Mutating a minibinder against a Hit-family phosphohydrolase

The target is a promiscuous Hit-family phosphohydrolase, an adenosine phosphoramidase.

Target sequence: MSDCIFCKIIDGDIPCAKVYEDEHVLAFLDISQVTKGHTLVIPKIHKENIYDMTPEVSNHYFQAIPKIARAIKQEFEPIGLNLLNNNGEKAGQSVFHYHMHIIPRYGKGDGFGAVWKSHQDQYTSEDLKDISSAIHTRLTSS

Starting binder sequence: KKSRREALRLLLEMYLKFDLQHKYFIEGDGSDPDEDDRKFREEMARAREEIDKVLDEVDEEKIDNMSDAEFQLYVNEQIQKIMEKIQ

Here is the predicted structure of the unmutated complex.
Amino acid sequence: MSDCIFCKIIDGDIPCAKVYEDEHVLAFLDISQVTKGHTLVIPKIHKENIYDMTPEVSNHYFQAIPKIARAIKQEFEPIGLNLLNNNGEKAGQSVFHYHMHIIPRYGKGDGFGAVWKSHQDQYTSEDLKDISSAIHTRLTSS
Amino acid sequence: KKSRREALRLLLEMYLKFDLQHKYFIEGDGSDPDEDDRKFREEMARAREEIDKVLDEVDEEKIDNMSDAEFQLYVNEQIQKIMEKIQ
């Protein structure tokens, strides 16, 4: 895609701090470094989001992620690690080329915060059964 | 020898969009999503205006001769300045 910044990085038109590359995958540092070692992992084929990922692309793509994560763990010894994939503009996807953030964690106040508010008290067991059945039906329908 | 002007524009837009998406679509309670969307679009438009000013004022020879590390730092500095102006 001529307007996709990640495609331009893959083609070498825009420089990056490369971490890993194979036939299917490119990984490079996010310049914001939300935490030290913050890395982006992208498929070389342009897929906009999770809904466009095929089984073949997904297999090649995700096989690289544990290798990169282990290297980050060995080098920086974070106390934890988040994988973040935003899909859709309103979920925080700023580039419409599928990408995984690898965000090593170093403790409270390290620069990354995921805020989750539990709504468990709004759902009965029957509500959860209905929700799960609805999703299952979509996976098994025609 | 590659011109960095277009890379600068794309990088600024990408990171400013990320910050504004976080502000309006991730933080907060989402009580008025149409207002959040309108504010996001308005601030993105202002961010693009500030990007244009940076591009009009930038010394292209200077950024083309920076190391990659210096250029990354320069981009981050411009992001911070623009965010301060559009708040």

All structures and outcomes here are computed predictions, and none has been measured in the lab.

Q: The binder's Phe18, in helix 1, only grazes target Gly92 and Ser94. How would Phe18Glu change the interaction?

A: It is predicted to strengthen it, and this mutant becomes the current lead. Glu18 rests against target Ser94 and hydrogen bonds to it. A polar group seems to suit this spot better than an underused ring, despite the nearby negative charge of target Asp30.

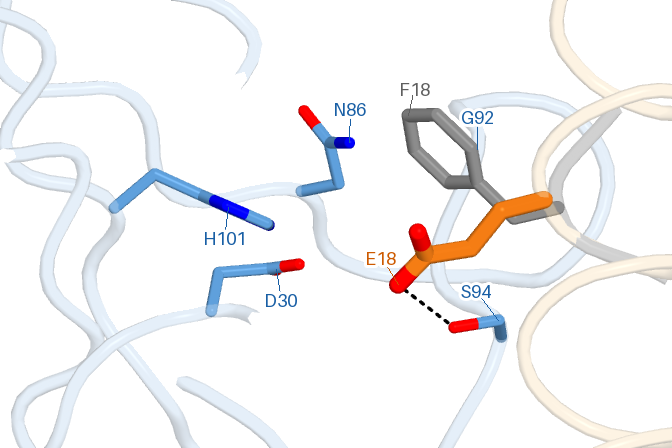
Phe18Glu, with the old side chain in gray, the new one in orange, and target residues including Asp30, Ser94 and His101 in blue. Each close-up shows one of several predicted models, with close polar atoms joined by dashes; a bond that most other predictions lack is treated as absent in the text.

Q: Binder Gln21 hydrogen bonds to the backbone of target Glu89 and Gln93 and touches Gly92 and Ser94. Binder Phe25 lies against target Glu89 and Lys90. Does Gln21Thr + Phe25Glu weaken the interaction?

A: Yes, the modelled interaction weakens, and the pair is dropped. Glu25 forms a salt bridge with target Lys90, but Thr21 loses the backbone bonds, and binder Lys17 loses its salt bridge to target Glu89. Either mutation could be responsible.

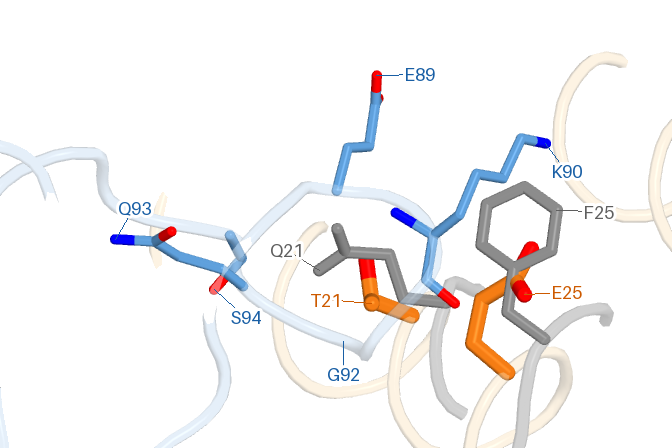
Gln21Thr + Phe25Glu beside target Glu89, Lys90 and Gly92.

Q: With binder Gln21 still bonded to that target backbone, what is the binding outcome of Gln21Asn alone?

A: Predicted binding is unchanged, and Gln21 stays. The shorter Asn21 touches only target Gly92, and binder Lys17 again loses its salt bridge. Those bonds appear dispensable, which casts suspicion on Phe25Glu in the previous mutant without settling the matter.

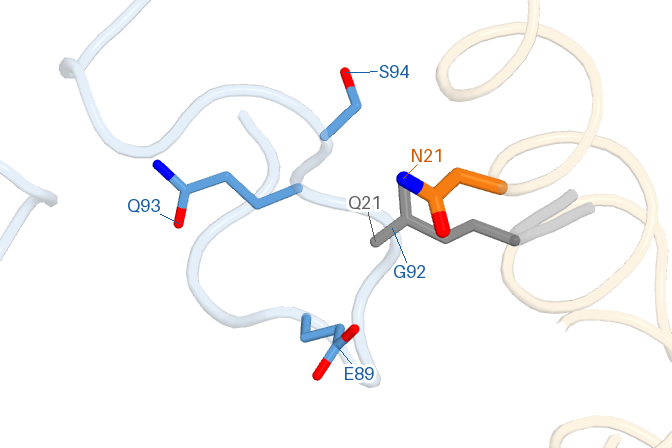
Gln21Asn beside target Glu89, Gly92, Gln93 and Ser94.

Q: Binder Leu10, in helix 1, touches target Ile5 and Lys8. Might the Leu10His mutant bind more poorly?

A: No; similar binding is expected, and the current lead stands. His10 keeps both contacts and adds target Ile14, suggesting room for a more polar side chain.

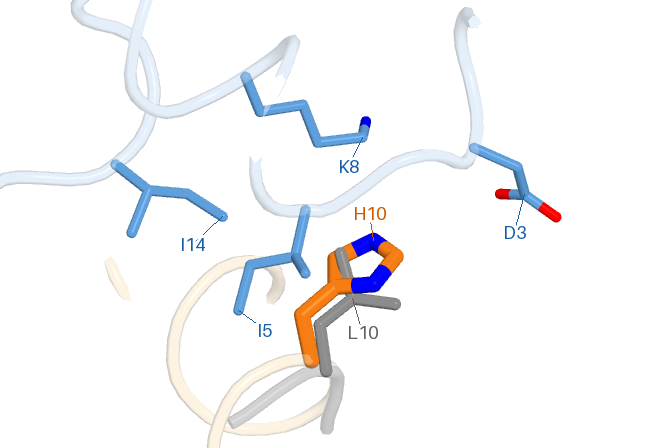
Leu10His near target Ile5, Lys8 and Ile14.

Q: In helix 1, binder Met14 nestles against target Ile5, Phe6 and Val95, while binder Tyr15 contacts and hydrogen bonds to target Asp30 and the Ile31 backbone. Would Met14Ser + Tyr15Glu compromise the binder's hold?

A: Yes, a looser hold is predicted, so neither is kept. Ser14 hardly reaches the hydrophobic patch, and Glu15 loses the hydrogen bonds while bringing negative charge close to target Asp30. Lost packing and repulsion could both contribute.

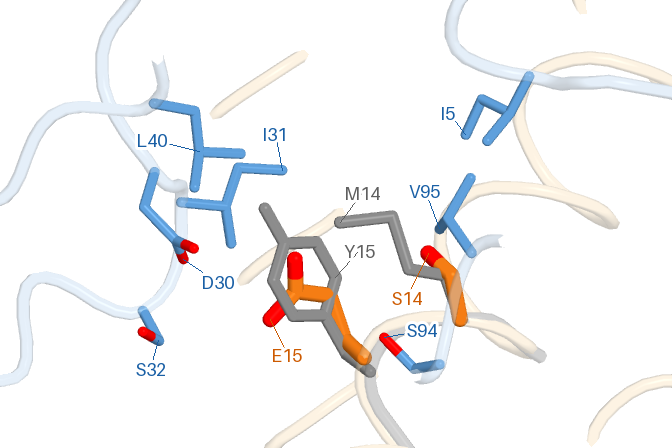
Met14Ser + Tyr15Glu with target Ile5, Asp30, Ile31 and Val95.

Q: Binder Gln21 sits against the target loop at Gly92 and Ser94, bonding to nearby backbone. How would Gln21Phe change the interaction?

A: It would greatly weaken the computed interaction, and the mutation is discarded. Phe21 cannot be placed reliably, so contacts offer no explanation. The ring may be too bulky this close to the target backbone.

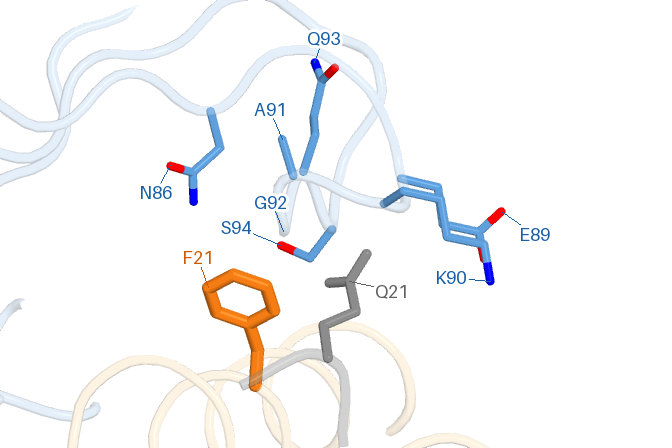
Gln21Phe with target Asn86 and the loop from Glu89 to Ser94.

Q: Binder Gln72, in helix 4, touches target Ile31. Does Gln72Leu weaken the interaction?

A: No, the predicted interaction tightens greatly, making this the current lead. Leu72 keeps target Ile31 and adds Cys16 and Ala17. These nonpolar neighbours probably suit a leucine better than an amide, which needs hydrogen bonding partners when shielded from water.

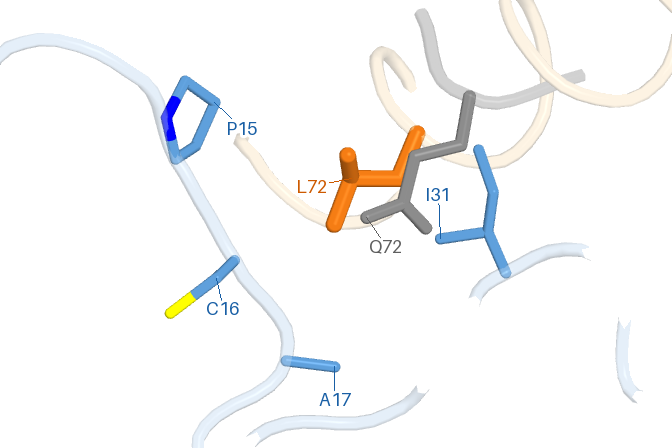
Gln72Leu among target Pro15, Cys16, Ala17 and Ile31.

Q: Binder Lys2, in the opening loop, skims target Gly12 and Asp13, while binder Gln21 bonds to the backbone of target Glu89, Gln93 and Ser94. What is the binding outcome of Lys2Val + Gln21Ala?

A: Predicted binding improves, and both mutations join the current lead. Val2 settles against target Asp13 and Ile14. Ala21 gives up the hydrogen bonds but keeps target Gly92, which binder Ile26 now also reaches. Closer packing at either site could explain the gain.

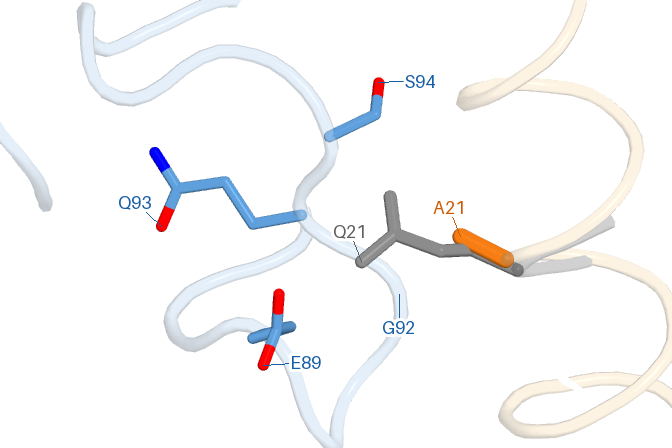
Gln21Ala beside target Glu89, Gly92, Gln93 and Ser94.

Q: Binder Glu18 now hydrogen bonds to target Ser32 and touches His101, whereas binder Glu27 just brushes target Gly113 and Val115. Might Glu18Ser + Glu27Lys bind more poorly?

A: Yes, poorer binding is expected, so both glutamates stay. Ser18 loses those partners and only grazes target Ser94, while Lys27 remains peripheral. Lost reach at position 18 is a plausible cause, though the charge reversal may also matter.

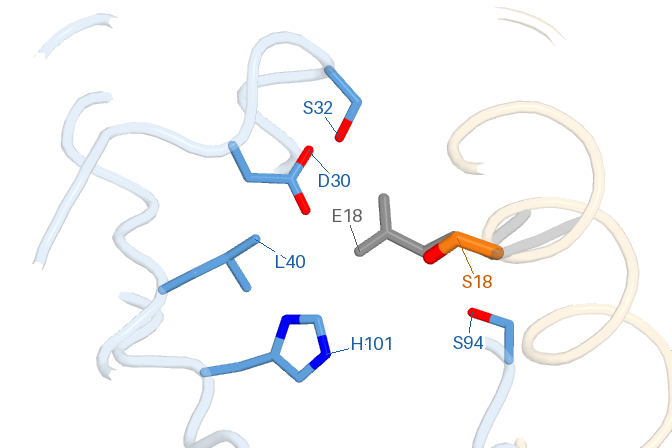
Glu18Ser with target Asp30, Ser32, Ser94 and His101.

Q: Binder Leu10 now contacts target Ile5, Lys8 and Ile14. Would Leu10Glu compromise the hold?

A: Unlikely; the modelled hold stays about the same, and Leu10 is retained. Glu10 keeps those contacts and adds a salt bridge to target Lys8, whose benefit may be offset by the cost of drawing charges out of water.

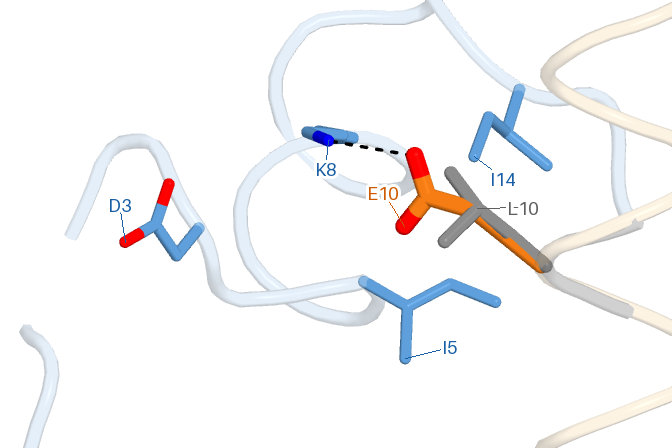
Leu10Glu near target Asp3, Ile5, Lys8 and Ile14.

Q: How would Leu10Met, facing the same target Ile5, Lys8 and Ile14, change the interaction?

A: Little change is predicted, and the current lead stands. Met10 touches the same residues, so one flexible hydrophobic side chain apparently substitutes for another.

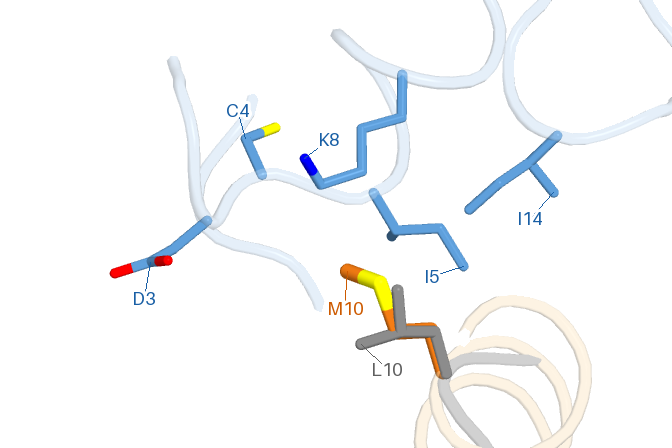
Leu10Met near target Ile5, Lys8 and Ile14.

Q: Binder Met14 contacts target Ile5, Phe6 and Val95, and binder Leu72 now covers target Pro15, Cys16 and Ala17. Does Met14Leu + Leu72Val weaken the interaction?

A: Yes, the computed interaction weakens sharply, and the pair is rejected. Leu14 no longer reaches target Val95, and Val72 trades its patch for target Ile31 alone. Both remain hydrophobic, so length and shape probably matter, although the two effects cannot be separated.

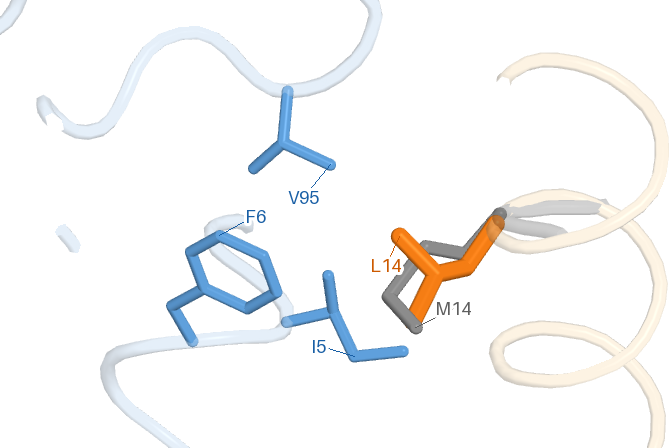
Met14Leu against target Ile5, Phe6 and Val95.

Q: Binder Leu10 spans target Ile5, Lys8 and Ile14. What is the binding outcome of Leu10Ala?

A: Predicted binding is essentially unchanged, and the mutation is not carried forward. Ala10 touches only target Ile5, implying that leucine's other contacts contribute little.

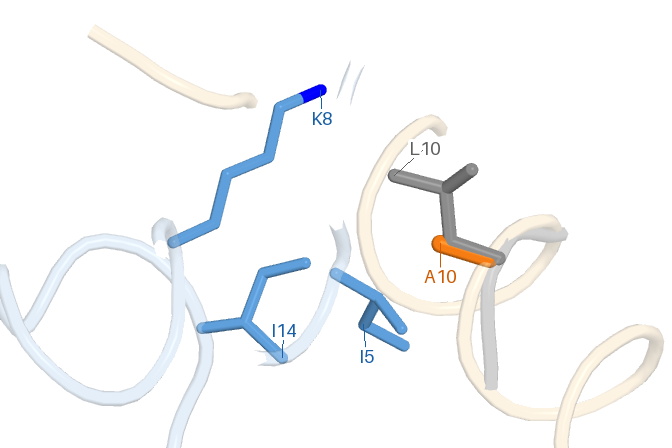
Leu10Ala near target Ile5, Lys8 and Ile14.

Q: Binder Glu27, in helix 1, makes only glancing contact with target Gly113 and Val115. Might Glu27Asp bind more poorly?

A: No; binding is expected to be similar, and Glu27 stays. Asp27 skims those residues and target Ala114, probably too lightly for its length to matter.

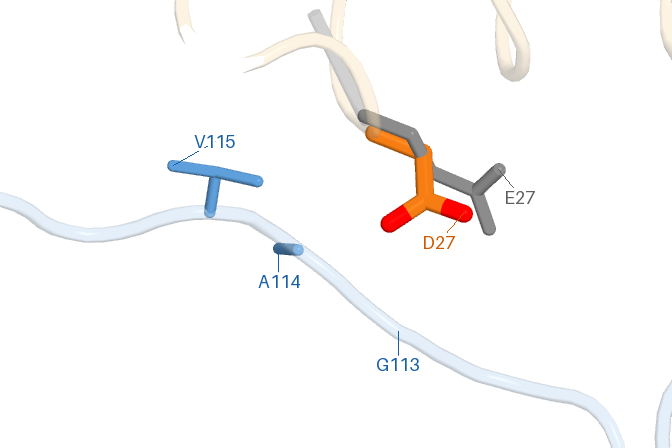
Glu27Asp beside target Gly113, Ala114 and Val115.

Q: In helix 1, binder Leu11 touches target Ile5 and Ile14, while binder Lys17 forms a salt bridge with target Glu89 and bonds to the Ser94 backbone. Would Leu11Glu + Lys17Leu compromise the hold?

A: Yes, the hold is predicted to loosen, and neither is kept. Glu11 loses target Ile5 and puts a charge against Ile14, while Leu17 can make neither of lysine's polar bonds. Either mismatch could account for the loss.

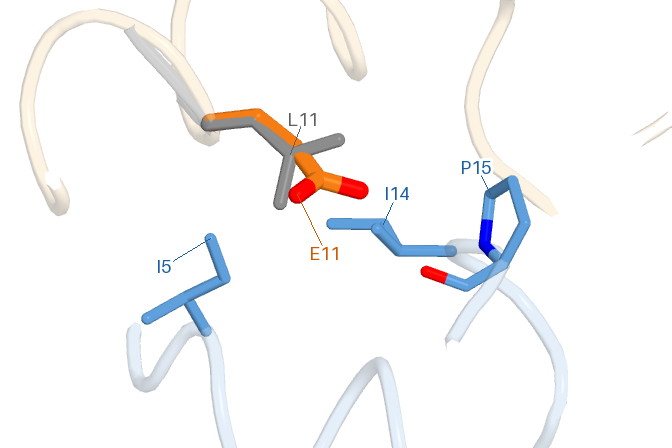
Leu11Glu with target Ile5, Ile14 and Pro15.

Q: Binder Ala21 touches target Gly92, and binder Asp37, in helix 2, forms a salt bridge with target Lys90. How would Ala21Gln + Asp37Trp change the interaction?

A: It is predicted to weaken it, so the current lead stands. Gln21 regains its backbone bonds, but binder Ile26 loses target Gly92. Trp37 lies against target Glu89 and Lys90 without the salt bridge. The restored bonds apparently do not compensate, and neither mutation can be singled out.

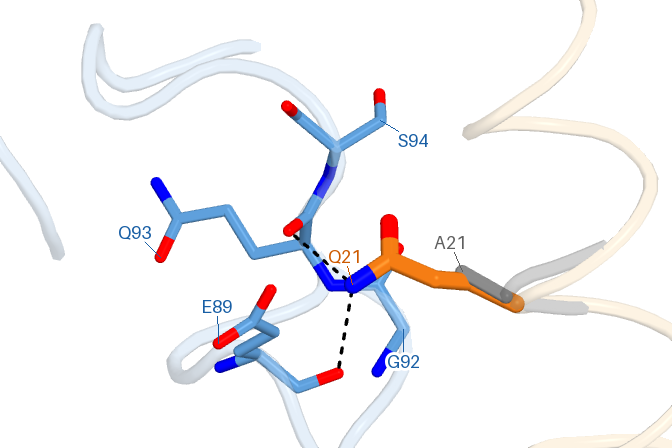
Ala21Gln beside target Glu89, Gly92, Gln93 and Ser94.

Q: Binder Phe40, in helix 2, scarcely reaches target Glu89, and binder Phe71, in helix 4, rests on target Pro15. Does Phe40His + Phe71Leu weaken the interaction?

A: Yes, the modelled interaction weakens, and both phenylalanines stay. The new residues make much the same contacts, which leaves the result unexplained locally. However, binder Ala7, Leu11 and Lys17 lose interactions, so the rings may help position helix 1.

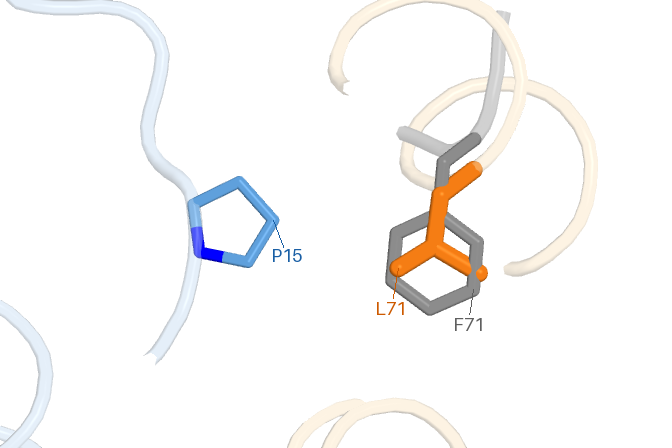
Phe71Leu against target Pro15.

Q: Binder Ile26, in helix 1, lies against target Gly92 and Ala114. What is the binding outcome of Ile26Glu?

A: Predicted binding is impaired, and Ile26 stays. Glu26 hydrogen bonds to target Asn86 but loses Ala114. Binder His22 also loses target Phe112 and Gly113, and binder Glu18 loses target His101. A charge here seems to unsettle the surrounding packing.

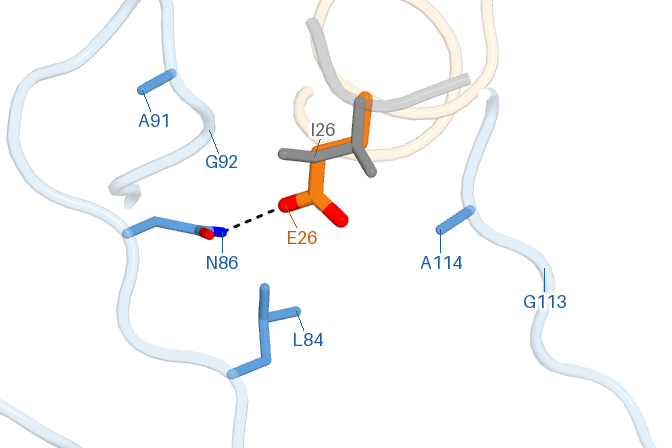
Ile26Glu among target Asn86, Gly92, Gly113 and Ala114.

The best design overall carries Lys2Val + Phe18Glu + Gln21Ala + Gln72Leu. It is predicted to bind far better than the start, with a confidently modelled interface.

Final binder sequence: KVSRREALRLLLEMYLKEDLAHKYFIEGDGSDPDEDDRKFREEMARAREEIDKVLDEVDEEKIDNMSDAEFLLYVNEQIQKIMEKIQ

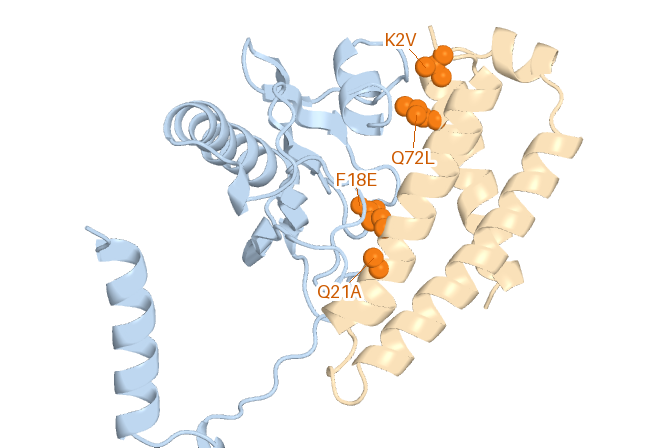
The final complex, with the target in pale blue, the binder in pale orange, and side chains that differ from the start as orange spheres.

The predictions favor hydrophobic side chains with enough reach to cover the target's nonpolar patches. The clearest case is binder Leu72 on target Pro15, Cys16 and Ala17, along with binder Ile26 on target Gly92 and Ala114. Paired mutations also suggest keeping binder Leu11, Met14, Phe25, Phe40 and Phe71.

Among the binder's polar positions, they favor Glu18 within hydrogen bonding reach of a target serine. Less directly, they support Tyr15 beside target Asp30 and Ile31, Lys17 opposite target Glu89, and Asp37 opposite target Lys90. Binder position 21 can be small, with alanine doing well alongside Val2, and position 10 tolerates every replacement tried. The changes to avoid are a bulky ring at 21, a negative charge at 26 and, on the evidence of pairs, acids at 11, 15 or 25 and shorter side chains at 14, 18 or 72.